Researcher: The target is Phage tail assembly chaperone protein, E, or 41 or 14, from Paenibacillus.

Target sequence: MSDVVARTENLEEIQTAGTAIKLSRAITWEDTEYKELTLDFDGLSGDDIMAIESDFMDFIAGQKNVFVKYKTEHPGYHAVVAAKASGVNPLMLKKLTARDFLKVTGAAKDFLNGLV

Starting minibinder: SDDIYEILSAMSKEELEELLDYVEEHKNDDELFANEEVKELAIDFLKEYLDAMAEFYGEPPYSEDEKKEMIAENQEELVDEFIEYIKKVLQ

Co-folded model of the target and the binder:
């Protein structure tokens, strides 16, 4: 590749663009129709992630399920991260088809597994 | 203990690796459920995952029929969650 400089400048802009996930059906939330969700994980700071994790751990404190041992494997944790990345209310994600929900939370999981 | 975490945690590293290999090989086909021990573990985990989804949103658990339908329609994606959980136990 002979365009390293151009790629560097564009990488900063691309880091704020996000990833679009087309929904298998449109959903309506608070009078807005969504046909896709744009997930901007690179726009989340380390502080955002720590706050999400702290708030989620407070949420599931006292619950008894297999995810208490590995809280970042909880589907709700992935949902909160995805909602934060797309700027939507996490409850909106309940309106997705199960397949779309798993696609959207799967994207959050992939991001988290890559976070070092 | 009877929960999935305790069952997986009691397995040796070699047993967990064999389970992981089997589940990864068969995650999107019917052979996954041909092994009764694997079937019981996987189904129990997938139901726990679906219960956690409903609980997070403050909803009652999905019915057993709904769970069967969701698992059948989304097997590969849901089994991926089981795979990642096994990997966490292996760490």
């Amino acid at each position: 590749m002979s365009d390293v400089v151009a790629r560097t400048e564009n990488l900063e802009e691309i880091q704020t663009a996000g990833t679009a996930i087309k929904l298998s059906r449109a959903i309506t939330w608070e009078d807005t129709e969504y046909k896709e969700l744009t997930l901007d994980f690179d726009g989340l700071s380390g502080d955002d992630i720590m706050a999400i994790e702290s708030d989620f751990m407070d949420f599931i404190a006292g619950q008894k399920n297999v995810f208490v041992k590995y809280k970042t494997e909880h589907p709700g944790y992935h949902a909160v991260v995805a909602a934060k990345a797309s700027g939507v209310n996490p409850l909106m994600l309940k309106k997705l088809t199960a397949r779309d929900f798993l696609k959207v939370t799967g994207a959050a999981k992939d991001f988290l597994n890559g976070l070092v | 203990s009877d929960d999935i975490y305790e069952i997986l945690s009691a397995m040796s590293k070699e047993e967990l690796e064999e389970l992981l290999d089997y589940v990864e090989e068969h995650k999107n086909d019917d052979e996954l459920f041909a092994n009764e021990e694997v079937k019981e573990l996987a189904i129990d985990f997938l139901k726990e995952y679906l219960d956690a989804m409903a609980e997070f949103y403050g909803e009652p658990p999905y019915s057993e029929d709904e769970k069967k339908e969701m698992i059948a329609e989304n097997q590969e994606e849901l089994v991926d969650e089981f795979i990642e959980y096994i990997k966490k136990v292996l760490q």

Modeller: All structures and binding outcomes here are computed predictions, with no experiments behind them.

Researcher: The first variant is p.Met53Tyr + p.Glu81Asn + p.Glu84Val. What does the binder give up?

Modeller: Met53, in helix 4, rests against target Pro75 and Phe101. In helix 5, both glutamates touch target Lys109, and Glu81 forms a salt bridge with it while lying near the like charge of target Glu73. The variant is expected to be a much weaker binder, with no reliable pose. Tyrosine may fit poorly where flexible methionine sat, but the edits cannot be separated.

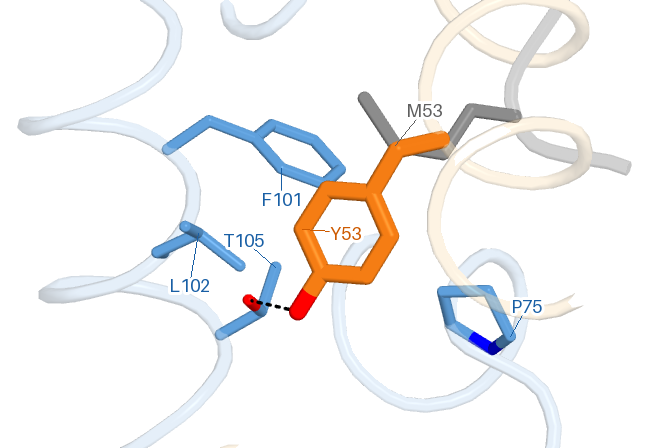
p.Met53Tyr beside target Pro75, Phe101 and Leu102, with the old side chain gray, the new one orange and target residues blue. Throughout, dashed lines are the polar contacts of just the one model drawn; the discussion ignores those that don't recur across predictions.

Researcher: What about p.Phe56Asp + p.Glu84Asp?

Modeller: Binder Phe56, in helix 4, nestles among the target's own Phe56, Phe59, Gly76 and Val80, while Glu84 meets target Lys109. The pair is predicted to be strongly deleterious, and no dependable complex emerges. Burying a charge in that oily patch is a likely cost, though shortening Glu84 could contribute.

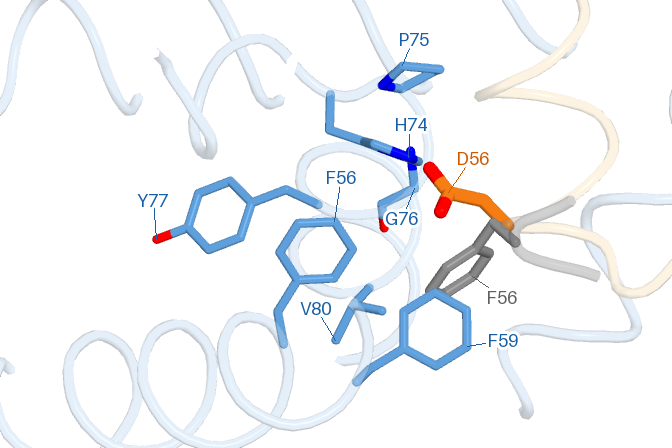
p.Phe56Asp, overlaid on the starting pose, near target Phe56, Phe59, Gly76 and Val80.

Researcher: And p.Ile4Asn + p.Tyr5Trp, in helix 1?

Modeller: Ile4 only grazes target Val66, whereas Tyr5 lies against target Lys69 and Tyr70. A far weaker binder is expected. Its placement is uncertain, so contacts offer no explanation; asparagine might unsettle the helix, or tryptophan might be too bulky.

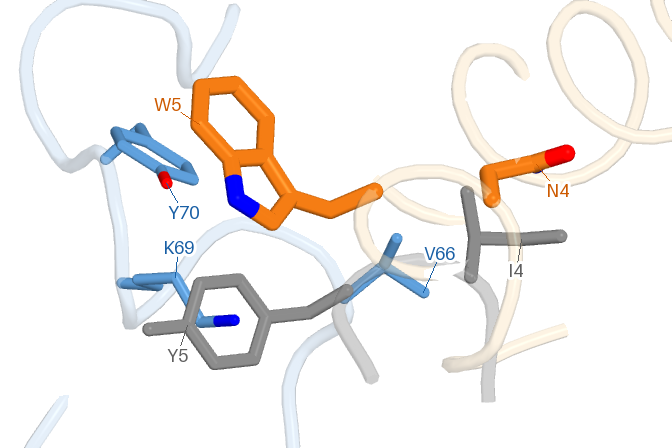
p.Ile4Asn + p.Tyr5Trp with target Val66, Lys69 and Tyr70.

Researcher: How does p.Glu55Ser + p.Glu59Tyr + p.Tyr85Leu fare?

Modeller: Glu55 in helix 4 touches target Gln63, and the loop residue Glu59 pairs with target Lys94. Tyr85 in helix 5 hydrogen-bonds to the target's Val66 backbone and contacts its Phe67, Tyr70 and Glu73. Together the edits are predicted to be highly deleterious, leaving no trustworthy pose. Losing the salt bridge or the tyrosine's ring and hydroxyl could each matter.

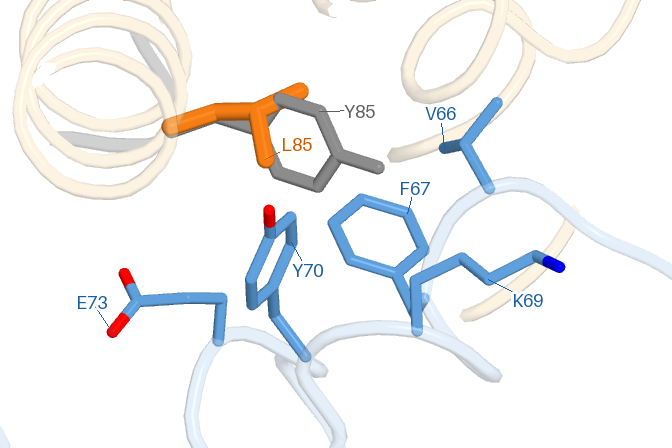
p.Tyr85Leu, overlaid on the starting pose, beside target Val66, Phe67, Tyr70 and Glu73.

Researcher: What does p.Phe56Leu do alone?

Modeller: It replaces the ring lying in the patch around target Phe59 and Val80. This variant is expected to be a much weaker binder, and it cannot be placed with confidence. Since leucine is also hydrophobic, the site probably needs the size or flat face of phenylalanine.

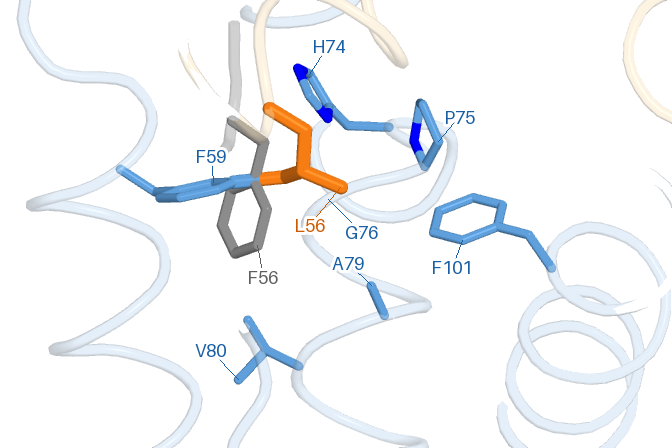
p.Phe56Leu among target Phe59, Gly76, Ala79, Val80 and Phe101.

Researcher: Next is p.Tyr49Val + p.Lys88His.

Modeller: Tyr49 in helix 4 leans on target Phe67 and Pro75, and Lys88 in helix 5 on target Tyr70 and Glu73. The predicted effect is strongly deleterious, with no settled binding mode. Both replacements have less reach, and valine suits helices poorly, so either edit could be responsible.

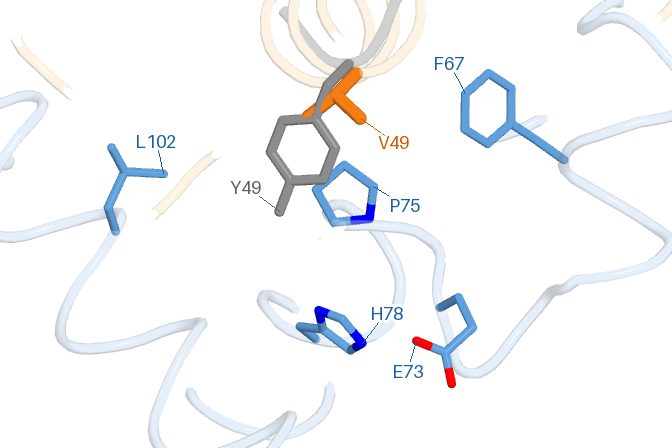
p.Tyr49Val near target Phe67, Pro75 and His78.

Researcher: And p.Ala52Ser + p.Leu78Ala?

Modeller: Ala52 in helix 4 sits against target Phe67, His74 and Pro75, while Leu78 in helix 5 meets target Leu102. The result is expected to be a far weaker binder, with no credible pose. One edit adds polarity and the other removes hydrophobic bulk, plausibly eroding the packing in both places.

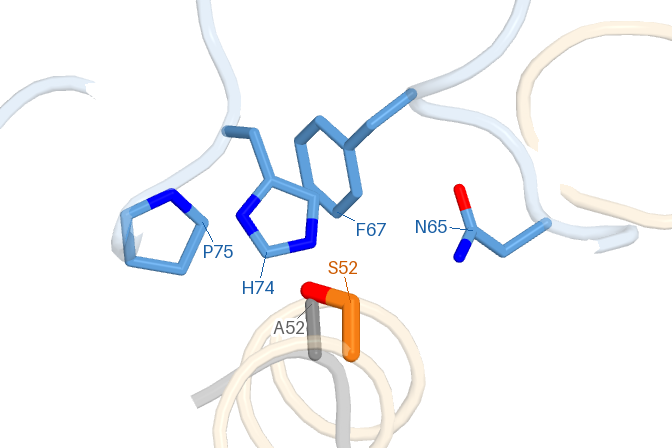
p.Ala52Ser, overlaid on the starting pose, with target Phe67, His74 and Pro75.

Researcher: What happens with p.Tyr5Ile + p.Phe56Thr + p.Lys88Leu?

Modeller: Binder Tyr5 and Lys88 both touch target Tyr70, and binder Phe56 occupies the patch at target Phe59. This set is predicted to be severely deleterious, and the complex is unresolved. Losing the ring at 56 may suffice, judging by leucine there, but this variant does not isolate it.

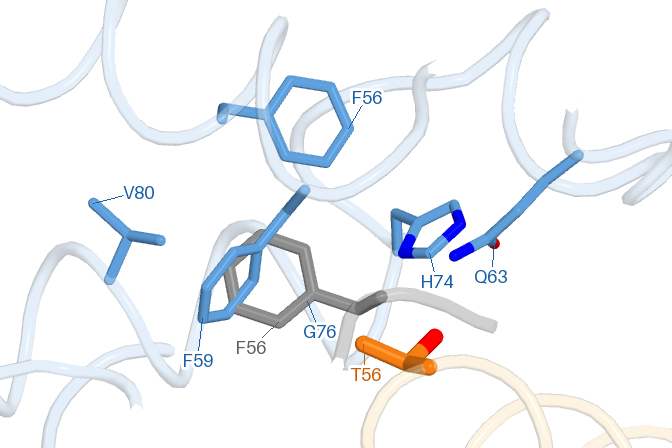
p.Phe56Thr near target Phe56, Phe59, Gly76 and Val80.

Researcher: How about p.Glu55Gln + p.Glu84Ser?

Modeller: These glutamates contact target Gln63 and Lys109, respectively. The variant is expected to be a stronger binder and replaces the start as the template, the design that receives further edits. Both contacts persist, while Gln55 adds a hydrogen bond to target Asn65 and Ser84 to target Glu73. Binder Phe56 also gains target Ala79. Neutral hydrogen-bond donors probably suit these surroundings better than acids, though the credit is shared.

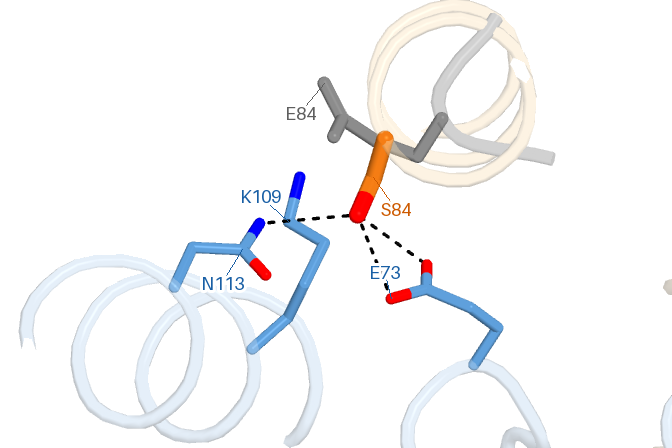
p.Glu84Ser with target Glu73, Lys109 and Asn113.

Researcher: On that template, what does p.Asp3Trp + p.Tyr49Leu do?

Modeller: Asp3, in a loop, just brushes target Val66, and Tyr49 lies on target Phe67 and Pro75. The combination is predicted to be deleterious. Trp3 finds no lasting partner. Leu49 keeps the tyrosine's neighbours, but binder Tyr85 loses target Phe67. Leucine may support the surrounding packing less well, although a cost from Trp3 remains possible.

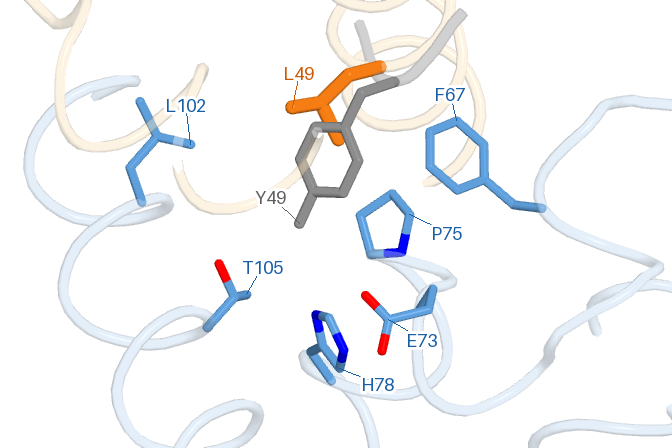
p.Tyr49Leu beside target Phe67, Pro75 and His78.

Researcher: And p.Glu48Met + p.Glu81Ser?

Modeller: Glu48 in helix 4 touches target Val66. Glu81 bridges to target Lys109 but sits close to the negative target Glu73. A much stronger binder is expected, and this becomes the template. Met48 stays on Val66, and Ser81 only skims its neighbours. Binder Tyr49 gains a hydrogen bond to target His78, and Tyr85 a backbone hydrogen bond with target Glu73, while binder Glu77 loses its salt bridge to target Arg99. Relief of repulsion and a nonpolar partner for valine may together outweigh the lost bridges.

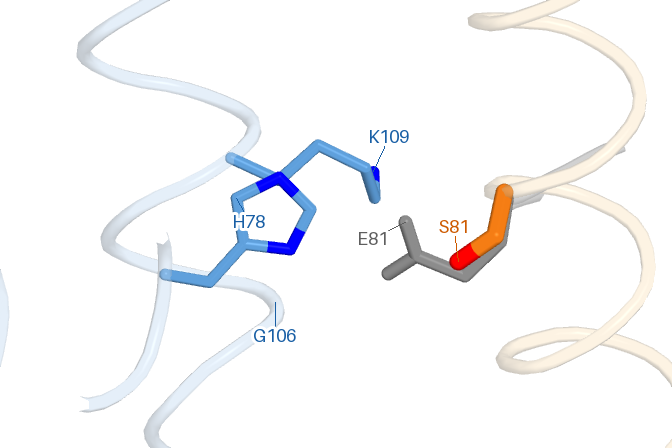
p.Glu81Ser near target His78, Gly106 and Lys109.

Researcher: What about p.Glu77Gln?

Modeller: Glu77, in helix 5, now makes only a glancing contact with target Leu102. The edit is predicted to be neutral and is not kept. Gln77 lightly brushes target Leu102, Lys103 and Gly106, suggesting a peripheral position where charge matters little.

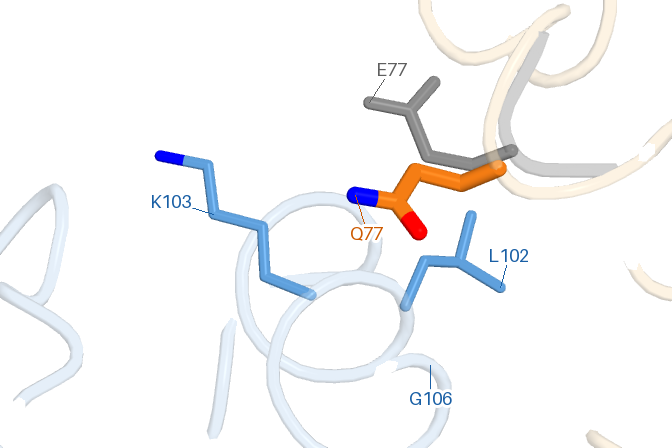
p.Glu77Gln with target Leu102, Lys103 and Gly106.

Researcher: Next is p.Tyr49Phe + p.Phe56Gly.

Modeller: Tyr49 contacts target Phe67 and Pro75 and hydrogen-bonds to His78. Binder Phe56 now lies among target Phe59, Ala79, Leu93 and Phe101. This is expected to be a much weaker binder than the template. Phe49 retains the packing but lacks the hydroxyl for that bond, Gly56 scarcely reaches Phe59, and binder Tyr85 loses its backbone bond with target Glu73. Emptying the hydrophobic patch is probably costly, and the hydroxyl's share is unknown.

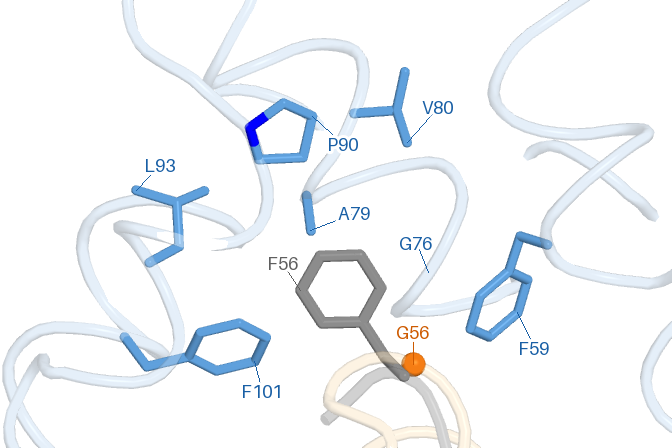
p.Phe56Gly among target Phe59, Ala79, Leu93 and Phe101.

Researcher: How does p.Phe56Ile + p.Tyr85Arg compare?

Modeller: Binder Phe56 fills that same patch, while Tyr85 touches target Phe67, Tyr70 and Glu73 and bonds to the Val66 backbone. The edits are predicted to be strongly deleterious. Ile56 contacts target Phe59, Pro75 and Lys94, and Arg85 keeps only target Glu73, forming a salt bridge. Binder Ser84 loses its bond to that glutamate, and binder Tyr5 and Tyr57 part from target Lys69 and Lys94. A new charge pair apparently cannot repay the loss of both rings.

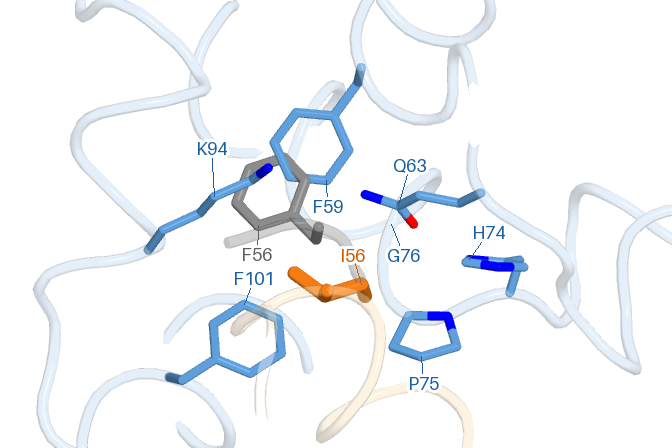
p.Phe56Ile beside target Phe59, Pro75, Lys94 and Phe101.

Researcher: And p.Tyr5Trp + p.Glu73Asp + p.Leu78Lys?

Modeller: Tyr5 rests on target Lys69 and Tyr70. The binder's own Glu73, in helix 5, grazes target Arg99, and Leu78 meets target Leu102. The expectation is a far weaker binder, lacking a reliable pose. Lysine brings charge to a leucine contact, a plausible penalty. Tryptophan at 5 also appeared in an earlier unfavorable variant, but never alone.

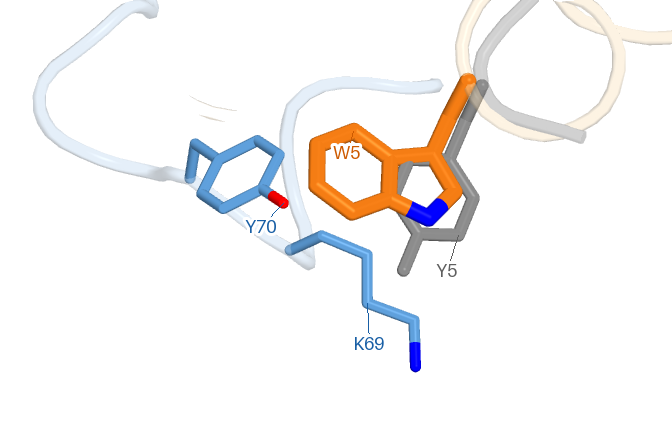
p.Tyr5Trp, overlaid on the template's pose, with target Lys69 and Tyr70.

Researcher: What of p.Ala52Leu + p.Tyr57Met + p.Glu73Trp?

Modeller: Ala52 touches target Phe67, His74 and Pro75, and Tyr57 in helix 4 touches target Lys94 and Phe101. Binder Glu73 hardly reaches target Arg99. The set is predicted to be beneficial and becomes the template. Leu52 lies on His74 and Pro75, Met57 keeps the tyrosine's partners, and Trp73 settles against Arg99. However, binder Tyr5 loses target Lys69 and Tyr70, and binder Phe45 loses target Phe67. Helix 4 may fit more snugly, but the contacts do not clearly explain the gain.

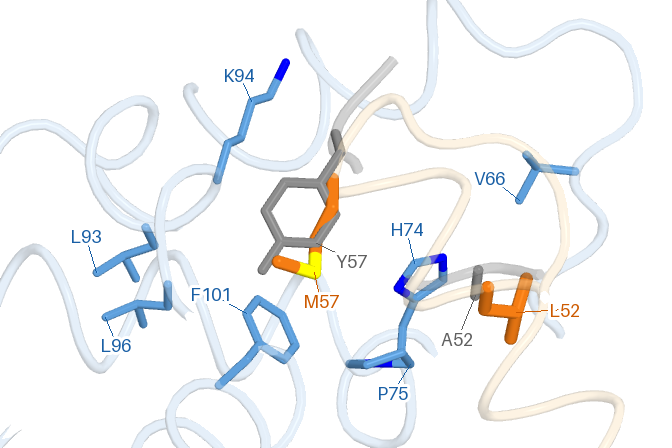
p.Ala52Leu + p.Tyr57Met near target His74, Pro75, Lys94 and Phe101.

Researcher: What does p.Trp73Glu do?

Modeller: It restores the binder's glutamate, removing the ring that lies against target Arg99. This variant is expected to be a stronger binder, so the edit is kept. Binder Glu73 makes only faint contact with Arg99, while binder Tyr5 regains target Lys69. Glutamate may simply suit an edge near a positive charge. The reversal suggests that the previous gain came from Leu52, Met57 or both.

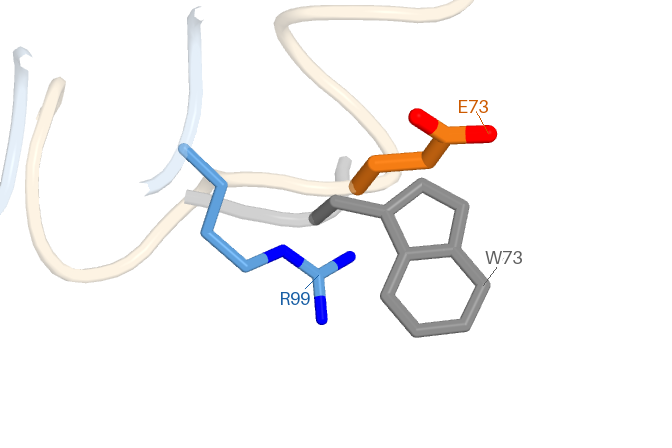
p.Trp73Glu beside target Arg99.

Researcher: Which design ranks highest overall?

Modeller: That latest template, which carries p.Glu48Met + p.Ala52Leu + p.Glu55Gln + p.Tyr57Met + p.Glu81Ser + p.Glu84Ser. It has a confidently modelled interface and is expected to be a much stronger binder than the start.

Final sequence: SDDIYEILSAMSKEELEELLDYVEEHKNDDELFANEEVKELAIDFLKMYLDLMAQFMGEPPYSEDEKKEMIAENQEELVDSFISYIKKVLQ

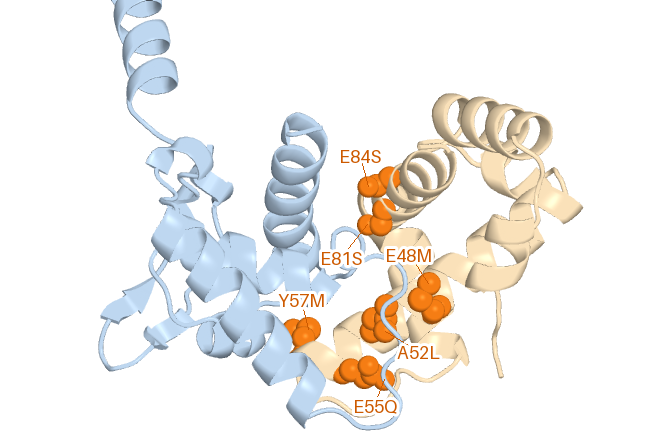
The whole final complex, with the target pale blue, the binder pale orange and side chains that differ from the start as orange spheres.

Researcher: So what does this target want from a binder?

Modeller: The predictions favor a largely hydrophobic face on helix 4. The clearest preference is phenylalanine at 56, against target Phe59, Gly76, Ala79 and Phe101. Around it, binder Leu52 covers target His74 and Pro75, Met53 and Met57 meet target Phe101, and Tyr49 offers a ring to target Pro75 and a hydrogen bond to His78.

On helix 5, they favor leucine at 78 against target Leu102, and Tyr85 and Lys88 against target Tyr70 and Glu73. Small neutral residues appear to suit 81 and 84, with Ser84 hydrogen-bonding to target Glu73 and Asn113. From helix 1, Tyr5 adds contact with target Phe67 and Lys69. Most of these preferences rest on combined edits, so they are less certain.

The predictions argue against shrinking Phe56, Tyr49 or Tyr85, putting polar groups into hydrophobic contacts, crowding target Glu73 with acids, and adding tryptophan at binder position 73 merely for extra contact.